# Designing an antibody Fv against a GNAT family acetyltransferase

The target is a GNAT family acetyltransferase from Lachnospiraceae.

Target sequence (residues unprefixed): MITDHNLPLNYIKKENLTGSYQGMRFMFTKEEEGLLVYIWPEPYCFEKTEDAKKTAKLFDFSEEGKLAAIDWMNEQYQARKSEWQSAVDY

Starting Fv (heavy chain H:, light chain L:, each numbered sequentially): VH: EVQLVESGGGLVQPGGSLRLSCAASGFTIRNYQIHWVRQAPGKGLEWVAKISAREGKAYYADSVKGRFTISADTSKNTAYLQMNSLRAEDTAVYYCSRNDEYDTYGGMDYWGQGTLVTVSS VL: DIQMTQSPSSLSASVGDRVTITCRASQDVLFFLAWYQQKPGKAPKLLIYSNRVLESGVPSRFSGSRSGTDFTLTISSLQPEDFATYYCQQSKSIKSVTFGQGTKVEIK

A model of the two together, with the target as the first chain:
């Protein structure tokens, strides 16, 4: 389960923040309109992953928006678990 | 089995009002954004408005801001477009469509049949 | 607002031809672009989303590609049922969805 441990908005203001959770990769970005969060299956980095494999959702750039993003990521992990587990297996 | 059905179109005088309905079946609108897209006779598609039923946030094209209001009633699984201060240039077929609430940038995968609004004296 | 400029506005082609439709965005929209097909008297139908993902049930003769802010819909071998108007649509701006002007494809 993904938590808000060490996901500081002050860092995300300046640089993209990437990570992974059990076959699901993610990236937090700052956009003019808010906090844009991408998810995609392993094994490749964002730049090498096909656009078709990426899902993105925009949230408010705030602590409330970050918590909403984490909830969304956990929902997507559970709802699409076979996609993430299949990526780990290869 | 996914269906969107528009209703409420008709003939109305300039300055008048109409309320369009978009009744959904085969899915719950809480998991989707609902759009209204219109097409004037012989013209292209023009986006009008969208709503996230889950977040309660609505967005509008500049051409309709202040005159149109989009809303959603999740208990009736229906979205609405309240159109006030109608003008001749609002004459169009009005479609409702959906995109996945959990993918901000997904496509509009299902559309209704459209309902005709004619604004004429 | 992000403007989407489609070209050509119309074209005529024979069955079996390769058809290319171009859509140019006024700003970077990344891969957040969809293509729709609309036949006369019908609602639009989603063909492609996220630039090049085919919607379920769409024939493989349809494909999408991107070069910077230029997006291309290609029909590799035009069929009689492909007579329609095609629209691109950007969704990068959550506050203002915009469509291209449309491209009418006529069968010779």
């Amino acid at each position: 389960m993904i938590t808000d441990h060490n996901l500081p908005l002050n860092y995300i203001k300046k640089e993209n923040l990437t990570g992974s959770y059990q076959g699901m990769r993610f990236m937090f970005t700052k956009e003019e309109e808010g906090l844009l969060v991408y998810i995609w299956p392993e094994p490749y980095c964002f730049e090498k992953t096909e656009d078709a494999k990426k899902t993105a959702k925009l949230f408010d750039f705030s602590e409330e928006g970050k918590l909403a993003a984490i909830d969304w990521m956990n929902e997507q992990y559970q709802a699409r678990k076979s996609e993430w587990q299949s990526a780990v297996d290869y | 089995e996914v269906q969107l059905v528009e209703s409420g179109g008709g003939l109305v005088q300039p300055g008048g009002s109409l309320r369009l309905s978009c009744a959904a079946s085969g899915f719950t609108i809480r998991n989707y954004q609902i759009h209204w897209v219109r097409q004037a006779p012989g013209k292209g598609l023009e986006w009008v408005a969208k709503i996230s039923a889950r977040e309660g946030k609505a967005y509008y094209a500049d051409s309709v801001k202040g005159r149109f209001t989009i809303s959603a009633d999740t208990s009736k699984n229906t979205a609405y477009l309240q159109m006030n201060s109608l003008r001749a240039e609002d004459t169009a077929v009005y479609y409702c469509s959906r995109n996945d609430e959990y993918d901000t940038y997904g496509g509009m995968d299902y559309w209704g049949q459209g309902t005709l609004v004619t604004v004429s004296s | 607002d992000i403007q989407m400029t489609q070209s050509p506005s119309s074209l005529s082609a024979s069955v079996g031809d390769r058809v290319t439709i171009t859509c140019r965005a006024s700003q970077d929209v990344l891969f957040f672009l969809a293509w729709y097909q609309q036949k006369p008297g019908k609602a639009p139908k989603l063909l492609i989303y996220s630039n090049r993902v085919l919607e379920s049930g769409v024939p493989s003769r349809f494909s999408g590609s991107r070069s910077g802010t230029d997006f291309t819909l290609t029909i590799s071998s035009l069929q009689p049922e492909d007579f329609a108007t095609y629209y691109c649509q950007q969704s990068k701006s959550i506050k203002s969805v915009t469509f291209g002007q449309g491209t009418k494809v006529e069968i010779k």

All structures and outcomes here are model predictions, not experimental results.

## Round 1

Problem: With H:Tyr102→Ser, H:Asp103→Val and H:Tyr105→Phe in CDR-H3, is predicted binding stronger or weaker?

Solution: Weaker. Neither this variant nor the start docks convincingly, so contacts cannot explain the drop. The start remains the best design so far.

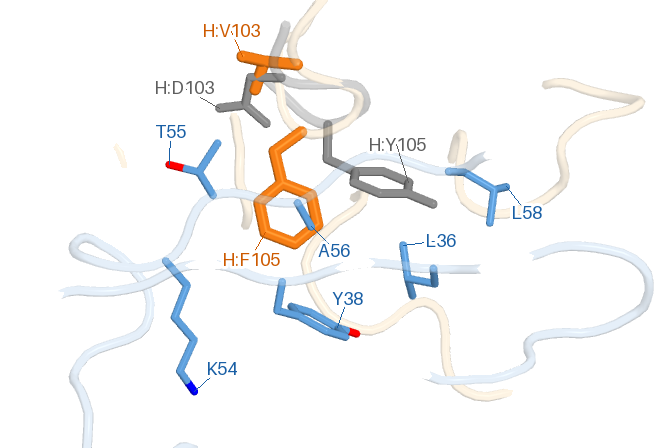
H:Tyr105→Phe and H:Asp103→Val near target Tyr38, Thr55 and Ala56, with old side chains gray, new ones orange and target residues blue. Dashes in these pictures mark polar contacts in a single prediction; the discussion ignores those that don't recur across predictions.

## Round 2

Problem: Is it true that H:Asp103→Asn, H:Thr104→Asp and, in CDR-L3, L:Ile94→Leu leave binding unaffected?

Solution: No, predicted binding rises, and a definite pose appears. H:Asn103 rests on Thr55 and hydrogen-bonds to Ala56's backbone. H:Asp104 pairs backbones with Ala56, hydrogen-bonds to Leu58's backbone and forms a salt bridge with Lys57. L:Leu94 lies against Leu58. Together they appear to anchor this target strand, and all three are kept.

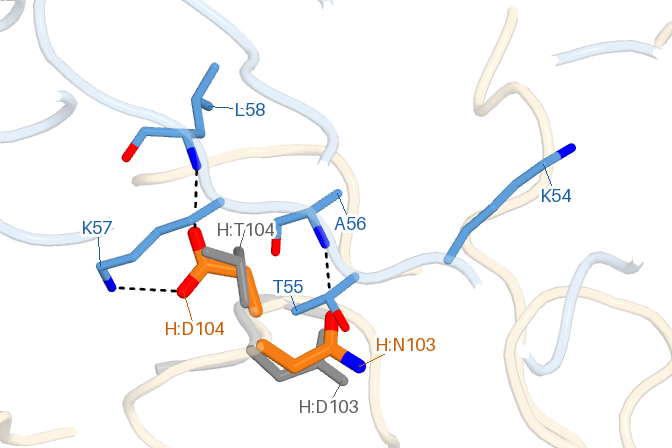
H:Thr104→Asp and H:Asp103→Asn beside target residues Lys54 to Leu58.

## Round 3

Problem: Would you expect L:Val53→Ala in CDR-L2 and L:Lys92→Arg in CDR-L3 to loosen the binder's hold?

Solution: No, the modelled hold is about the same. L:Arg92 forms a salt bridge with Glu31, which lysine only grazed. However, L:Ala53 keeps only Ala52 of valine's partners, Asp51 and Ala52, and L:Arg52 loses its bridge to Asp51. Gain and loss may cancel. Neither replacement is kept.

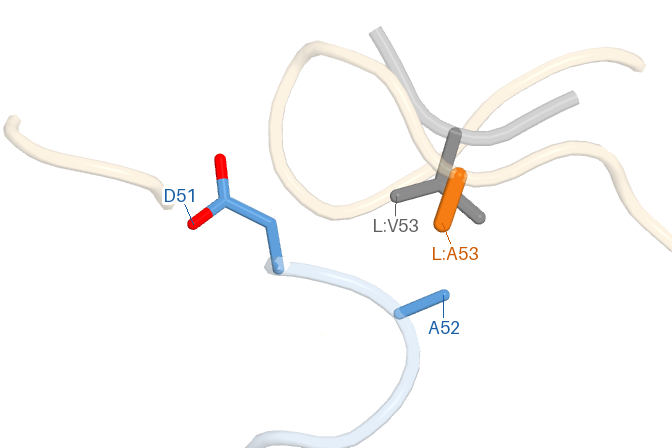
L:Val53→Ala beside target Asp51 and Ala52.

## Round 4

Problem: Predict the effect of H:Tyr102→Phe, H:Asp104→Ala and L:Val53→Pro on complex formation.

Solution: It is predicted to be strongly disfavoured, and no reliable pose remains. Alanine lacks the carboxylate that engaged Lys57, and proline may distort CDR-L2 beside Ala52. Phenylalanine removes only a hydroxyl from the ring against Trp72 and Gln76. Blame cannot be apportioned, and round 2's design stays.

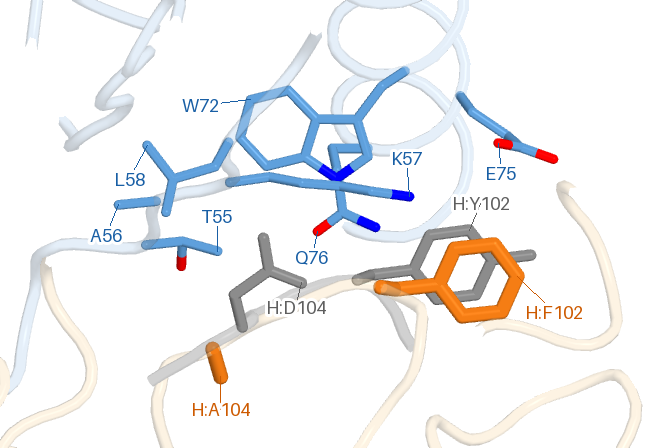
H:Tyr102→Phe and H:Asp104→Ala with target Ala56, Lys57, Trp72 and Gln76.

## Round 5

Problem: Do H:Arg54→Lys in CDR-H2, L:Val53→Trp and L:Lys92→His make a stronger or weaker binder?

Solution: Weaker, by prediction, with docking now uncertain. Lysine may not reproduce arginine's salt bridge to Glu75, and tryptophan may crowd Asp51 and Ala52. L:Lys92 had little contact to lose. All three are discarded.

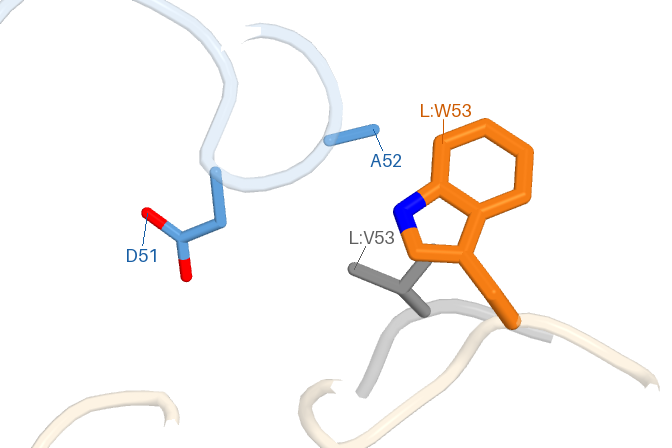
L:Val53→Trp beside target Asp51 and Ala52.

## Round 6

Problem: Is binding indifferent to H:Gln33→Glu in CDR-H1, H:Tyr102→Ile and H:Asn103→Leu?

Solution: No, predicted binding drops sharply, leaving no dependable pose. H:Gln33 only brushed Lys57, so the likelier costs are the aromatic ring against Trp72 and the amide suited to bonding with Ala56's backbone. None is kept.

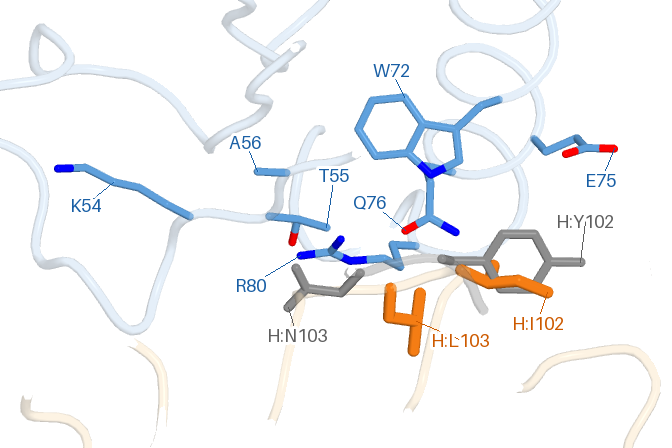
H:Tyr102→Ile and H:Asn103→Leu, laid onto the earlier design's pose, near target Thr55, Ala56 and Trp72.

## Round 7

Problem: Should H:Tyr105→Glu, L:Arg52→Lys and L:Leu94→Ile loosen the hold?

Solution: Yes, the modelled hold loosens greatly, and the pose becomes unreliable. Glutamate may put a charge where tyrosine covered nonpolar Ala56. The other replacements alter the partners of Asp51 and Leu58 and could contribute. Round 2's design stands.

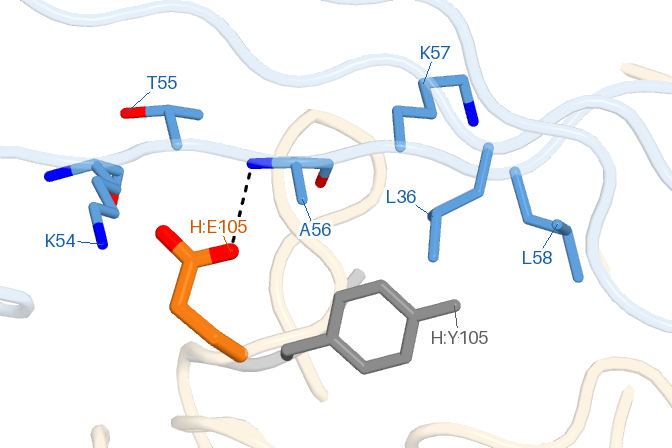
H:Tyr105→Glu near target Leu36, Lys54 and Ala56.

## Round 8

Problem: What do H:Tyr102→Phe, H:Gly106→Ser and L:Lys92→Arg do to complex formation?

Solution: They are predicted to favour it, and all are kept. H:Phe102 retains its packing and backbone hydrogen bond with Trp72 but leaves Gln76, so the hydroxyl seems dispensable. L:Arg92 again bridges to Glu31, while H:Asp104 loses its bridge to Lys57. Position H:106 makes no lasting contact either way. The contacts do not clearly explain the gain.

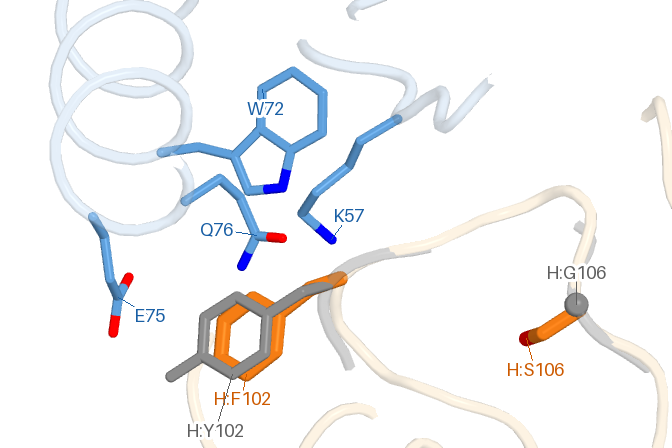
H:Tyr102→Phe and H:Gly106→Ser with target Lys57, Trp72 and Gln76.

## Round 9

Problem: With H:Asn31→Asp, H:Tyr105→Ala and, in CDR-L1, L:Phe31→Ile, would you call the binder stronger or weaker?

Solution: Much stronger, as modelled, and all three carry forward. H:Tyr105 lay across Tyr38, Lys54 and Ala56, whereas alanine just grazes Ala56. L:Ile31 meets Tyr38 instead of Phe46 and Asp51, and L:Phe32 gains Ala56, though L:Val53 leaves Asp51. Position H:31 stays off the target. Removing bulk plausibly lets CDR-L1 settle closer.

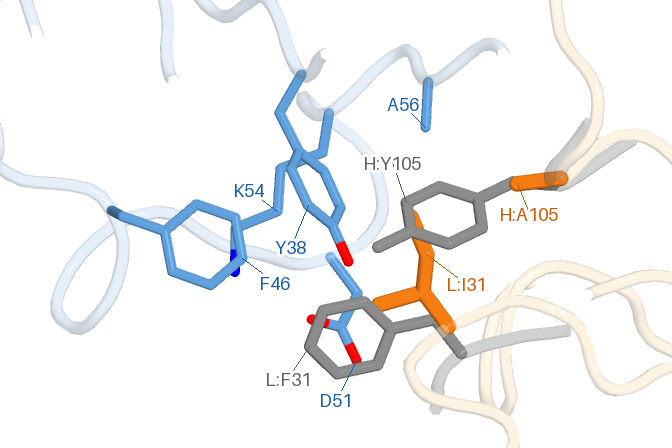
L:Phe31→Ile and H:Tyr105→Ala among target Tyr38, Phe46, Asp51 and Ala56.

## Round 10

Problem: Is it true that L:Asn51→Ala, L:Arg52→Lys and L:Arg92→Gly make no difference to binding?

Solution: No, predicted binding drops. L:Lys52 preserves the salt bridge to Asp51, while L:Ala51 gives up a faint contact there. Glycine forfeits the bridge to Glu31, which now has like-charged L:Asp28 nearby, a plausible cost. H:Asp104 regains its bridge, but those from H:Lys57 to Asp60 and H:Glu101 to target Lys57 break. Round 9's design stays.

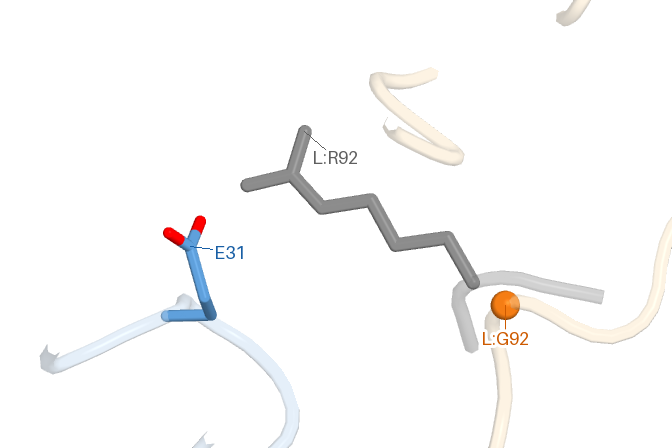
L:Arg92→Gly beside target Glu31.

## Round 11

Problem: Would H:Ala105→Thr and L:Gln27→Glu loosen the binder's grip?

Solution: Yes, the computed grip loosens. Threonine makes fuller contact with Ala56, but L:Glu27 puts a negative charge near Glu32, which glutamine merely skimmed. Repulsion, added bulk or both may be responsible. Neither is kept.

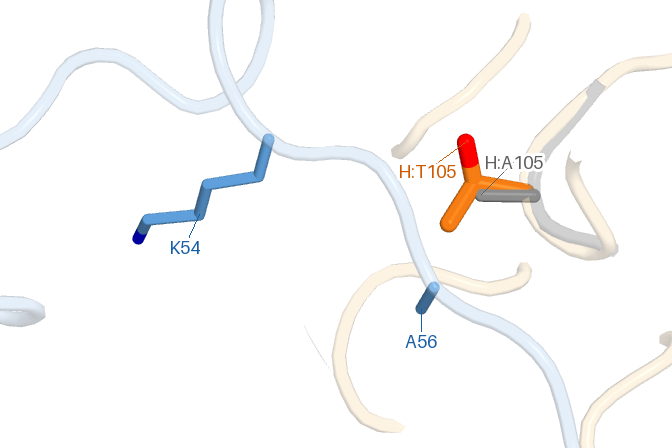
H:Ala105→Thr beside target Lys54 and Ala56.

## Round 12

Problem: Predict how H:Phe102→Tyr, H:Ala105→Phe and L:Leu94→Ile affect complex formation.

Solution: It is predicted to be strongly disfavoured, and the variant is dropped. H:Tyr102 engages Trp72 as before. H:Phe105 spreads over Tyr38 and Lys54 to Ala56, while L:Ile31 loses Tyr38 and L:Phe32 loses Ala56, suggesting that the ring displaces CDR-L1. L:Ile94 keeps Leu58, but it and L:Ser93 no longer hydrogen-bond to Glu33.

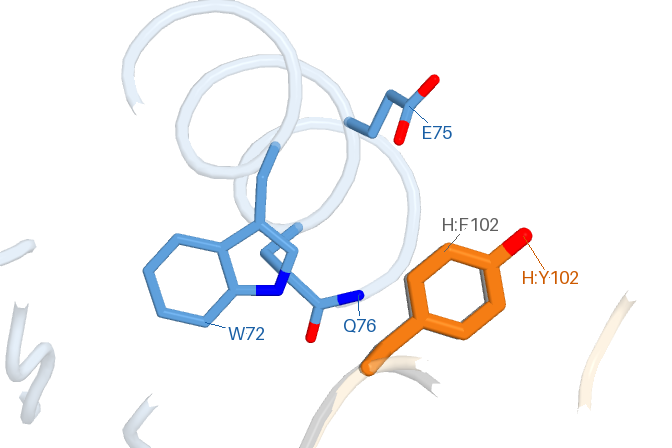
H:Phe102→Tyr beside target Trp72, Glu75 and Gln76.

## Round 13

Problem: Do H:Glu101→Gln, H:Phe102→Val and L:Phe32→Ile strengthen or weaken binding?

Solution: They are predicted to weaken it. Backbone hydrogen bonds survive, but H:Gln101 loses the salt bridge to Lys57, and H:Val102 leans on Gln76 instead of Trp72. L:Ile32 keeps Leu36 but loses Ala56, and L:Ile31 leaves Tyr38. The lost charge and rings probably all matter. Round 9's design remains.

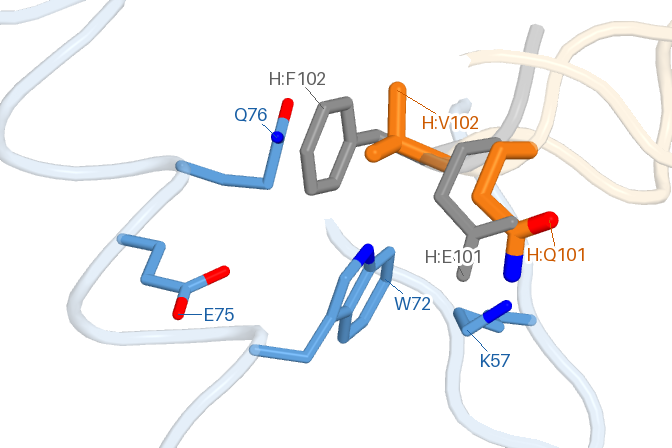
H:Phe102→Val and H:Glu101→Gln with target Lys57, Trp72 and Gln76.

## Round 14

Problem: Is it true that L:Ser93→Gly and L:Leu94→Met leave binding unchanged?

Solution: No, predicted binding rises, and both are kept. The two hydrogen bonds to Glu33 disappear, and glycine only skims Glu31 and Leu58. Methionine, longer and more flexible than leucine, reaches Phe59 as well as Leu58. That nonpolar contact may outweigh the lost bonds.

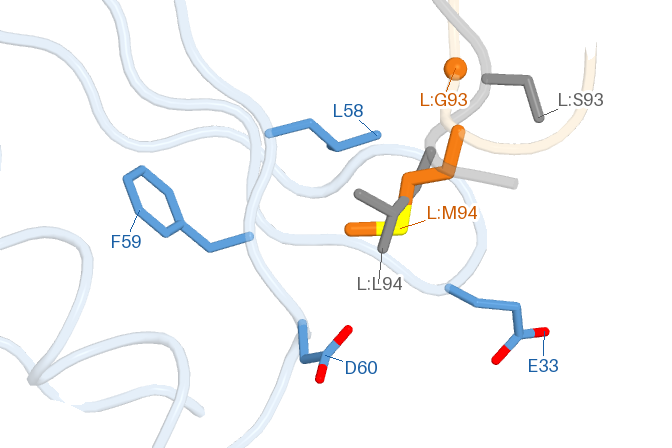
L:Leu94→Met and L:Ser93→Gly near target Glu33, Leu58 and Phe59.

## Round 15

Problem: Would you expect H:Arg54→Ser, H:Asp104→Met and L:Ile31→Asp to loosen the hold?

Solution: Yes, the modelled hold loosens greatly. H:Met104 still pairs backbones with Ala56 and lies along the strand, but loses the hydrogen bond to Leu58's backbone. L:Asp31 trades packing on Tyr38 and Asp51 for probable repulsion from Asp51. H:Ser54 loses a faint Glu75 contact, and the H:Lys57 bridge to Asp60 breaks. None is kept.

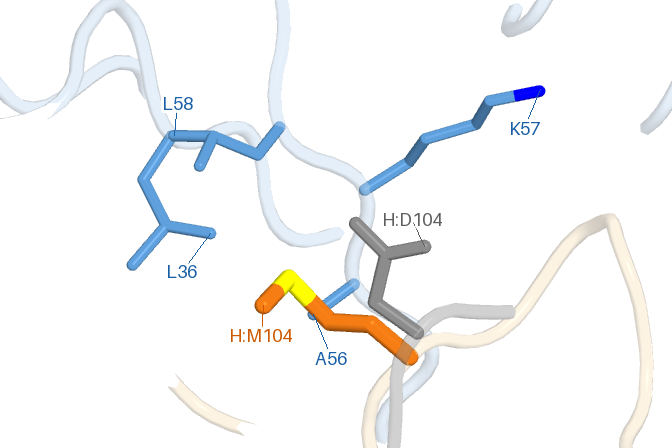
H:Asp104→Met beside target Leu36, Ala56, Lys57 and Leu58.

## What this target wants

The best design overall comes from round 14, with a confidently modelled interface and far better predicted binding than the start.

Final sequence: VH: EVQLVESGGGLVQPGGSLRLSCAASGFTIRDYQIHWVRQAPGKGLEWVAKISAREGKAYYADSVKGRFTISADTSKNTAYLQMNSLRAEDTAVYYCSRNDEFNDASGMDYWGQGTLVTVSS VL: DIQMTQSPSSLSASVGDRVTITCRASQDVLIFLAWYQQKPGKAPKLLIYSNRVLESGVPSRFSGSRSGTDFTLTISSLQPEDFATYYCQQSRGMKSVTFGQGTKVEIK

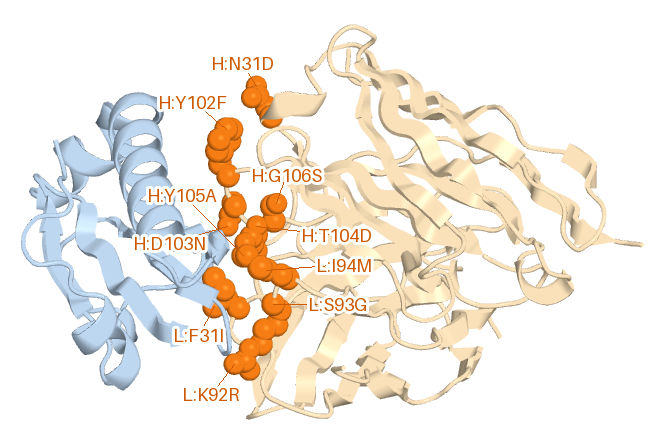
The whole final complex, with the target pale blue, the binder pale orange and side chains that differ from the start as orange spheres.

Because replacements always came in groups, individual preferences are inferences. The predictions favour polar H:Asn103 and H:Asp104, which hydrogen-bond to the backbone of the target's Thr55–Leu58 strand. They also favour complementary charges: H:Glu55 and H:Glu101 for target Lys57, H:Lys57 for Asp60, and L:Arg92 for Glu31. L:Asn51 adds a hydrogen bond to Asp51.

Around these, the favoured packing is an aromatic ring at H:102 against Trp72, L:Ile31 on Tyr38, L:Phe32 on Leu36 and Ala56, and flexible L:Met94 on Leu58 and Phe59. A small residue at H:105 appears to leave room for CDR-L1.

The predictions argue against bulk at H:105, nonpolar side chains at H:103 or H:104, tryptophan or proline at L:53, and acidic residues facing Glu32 or Asp51.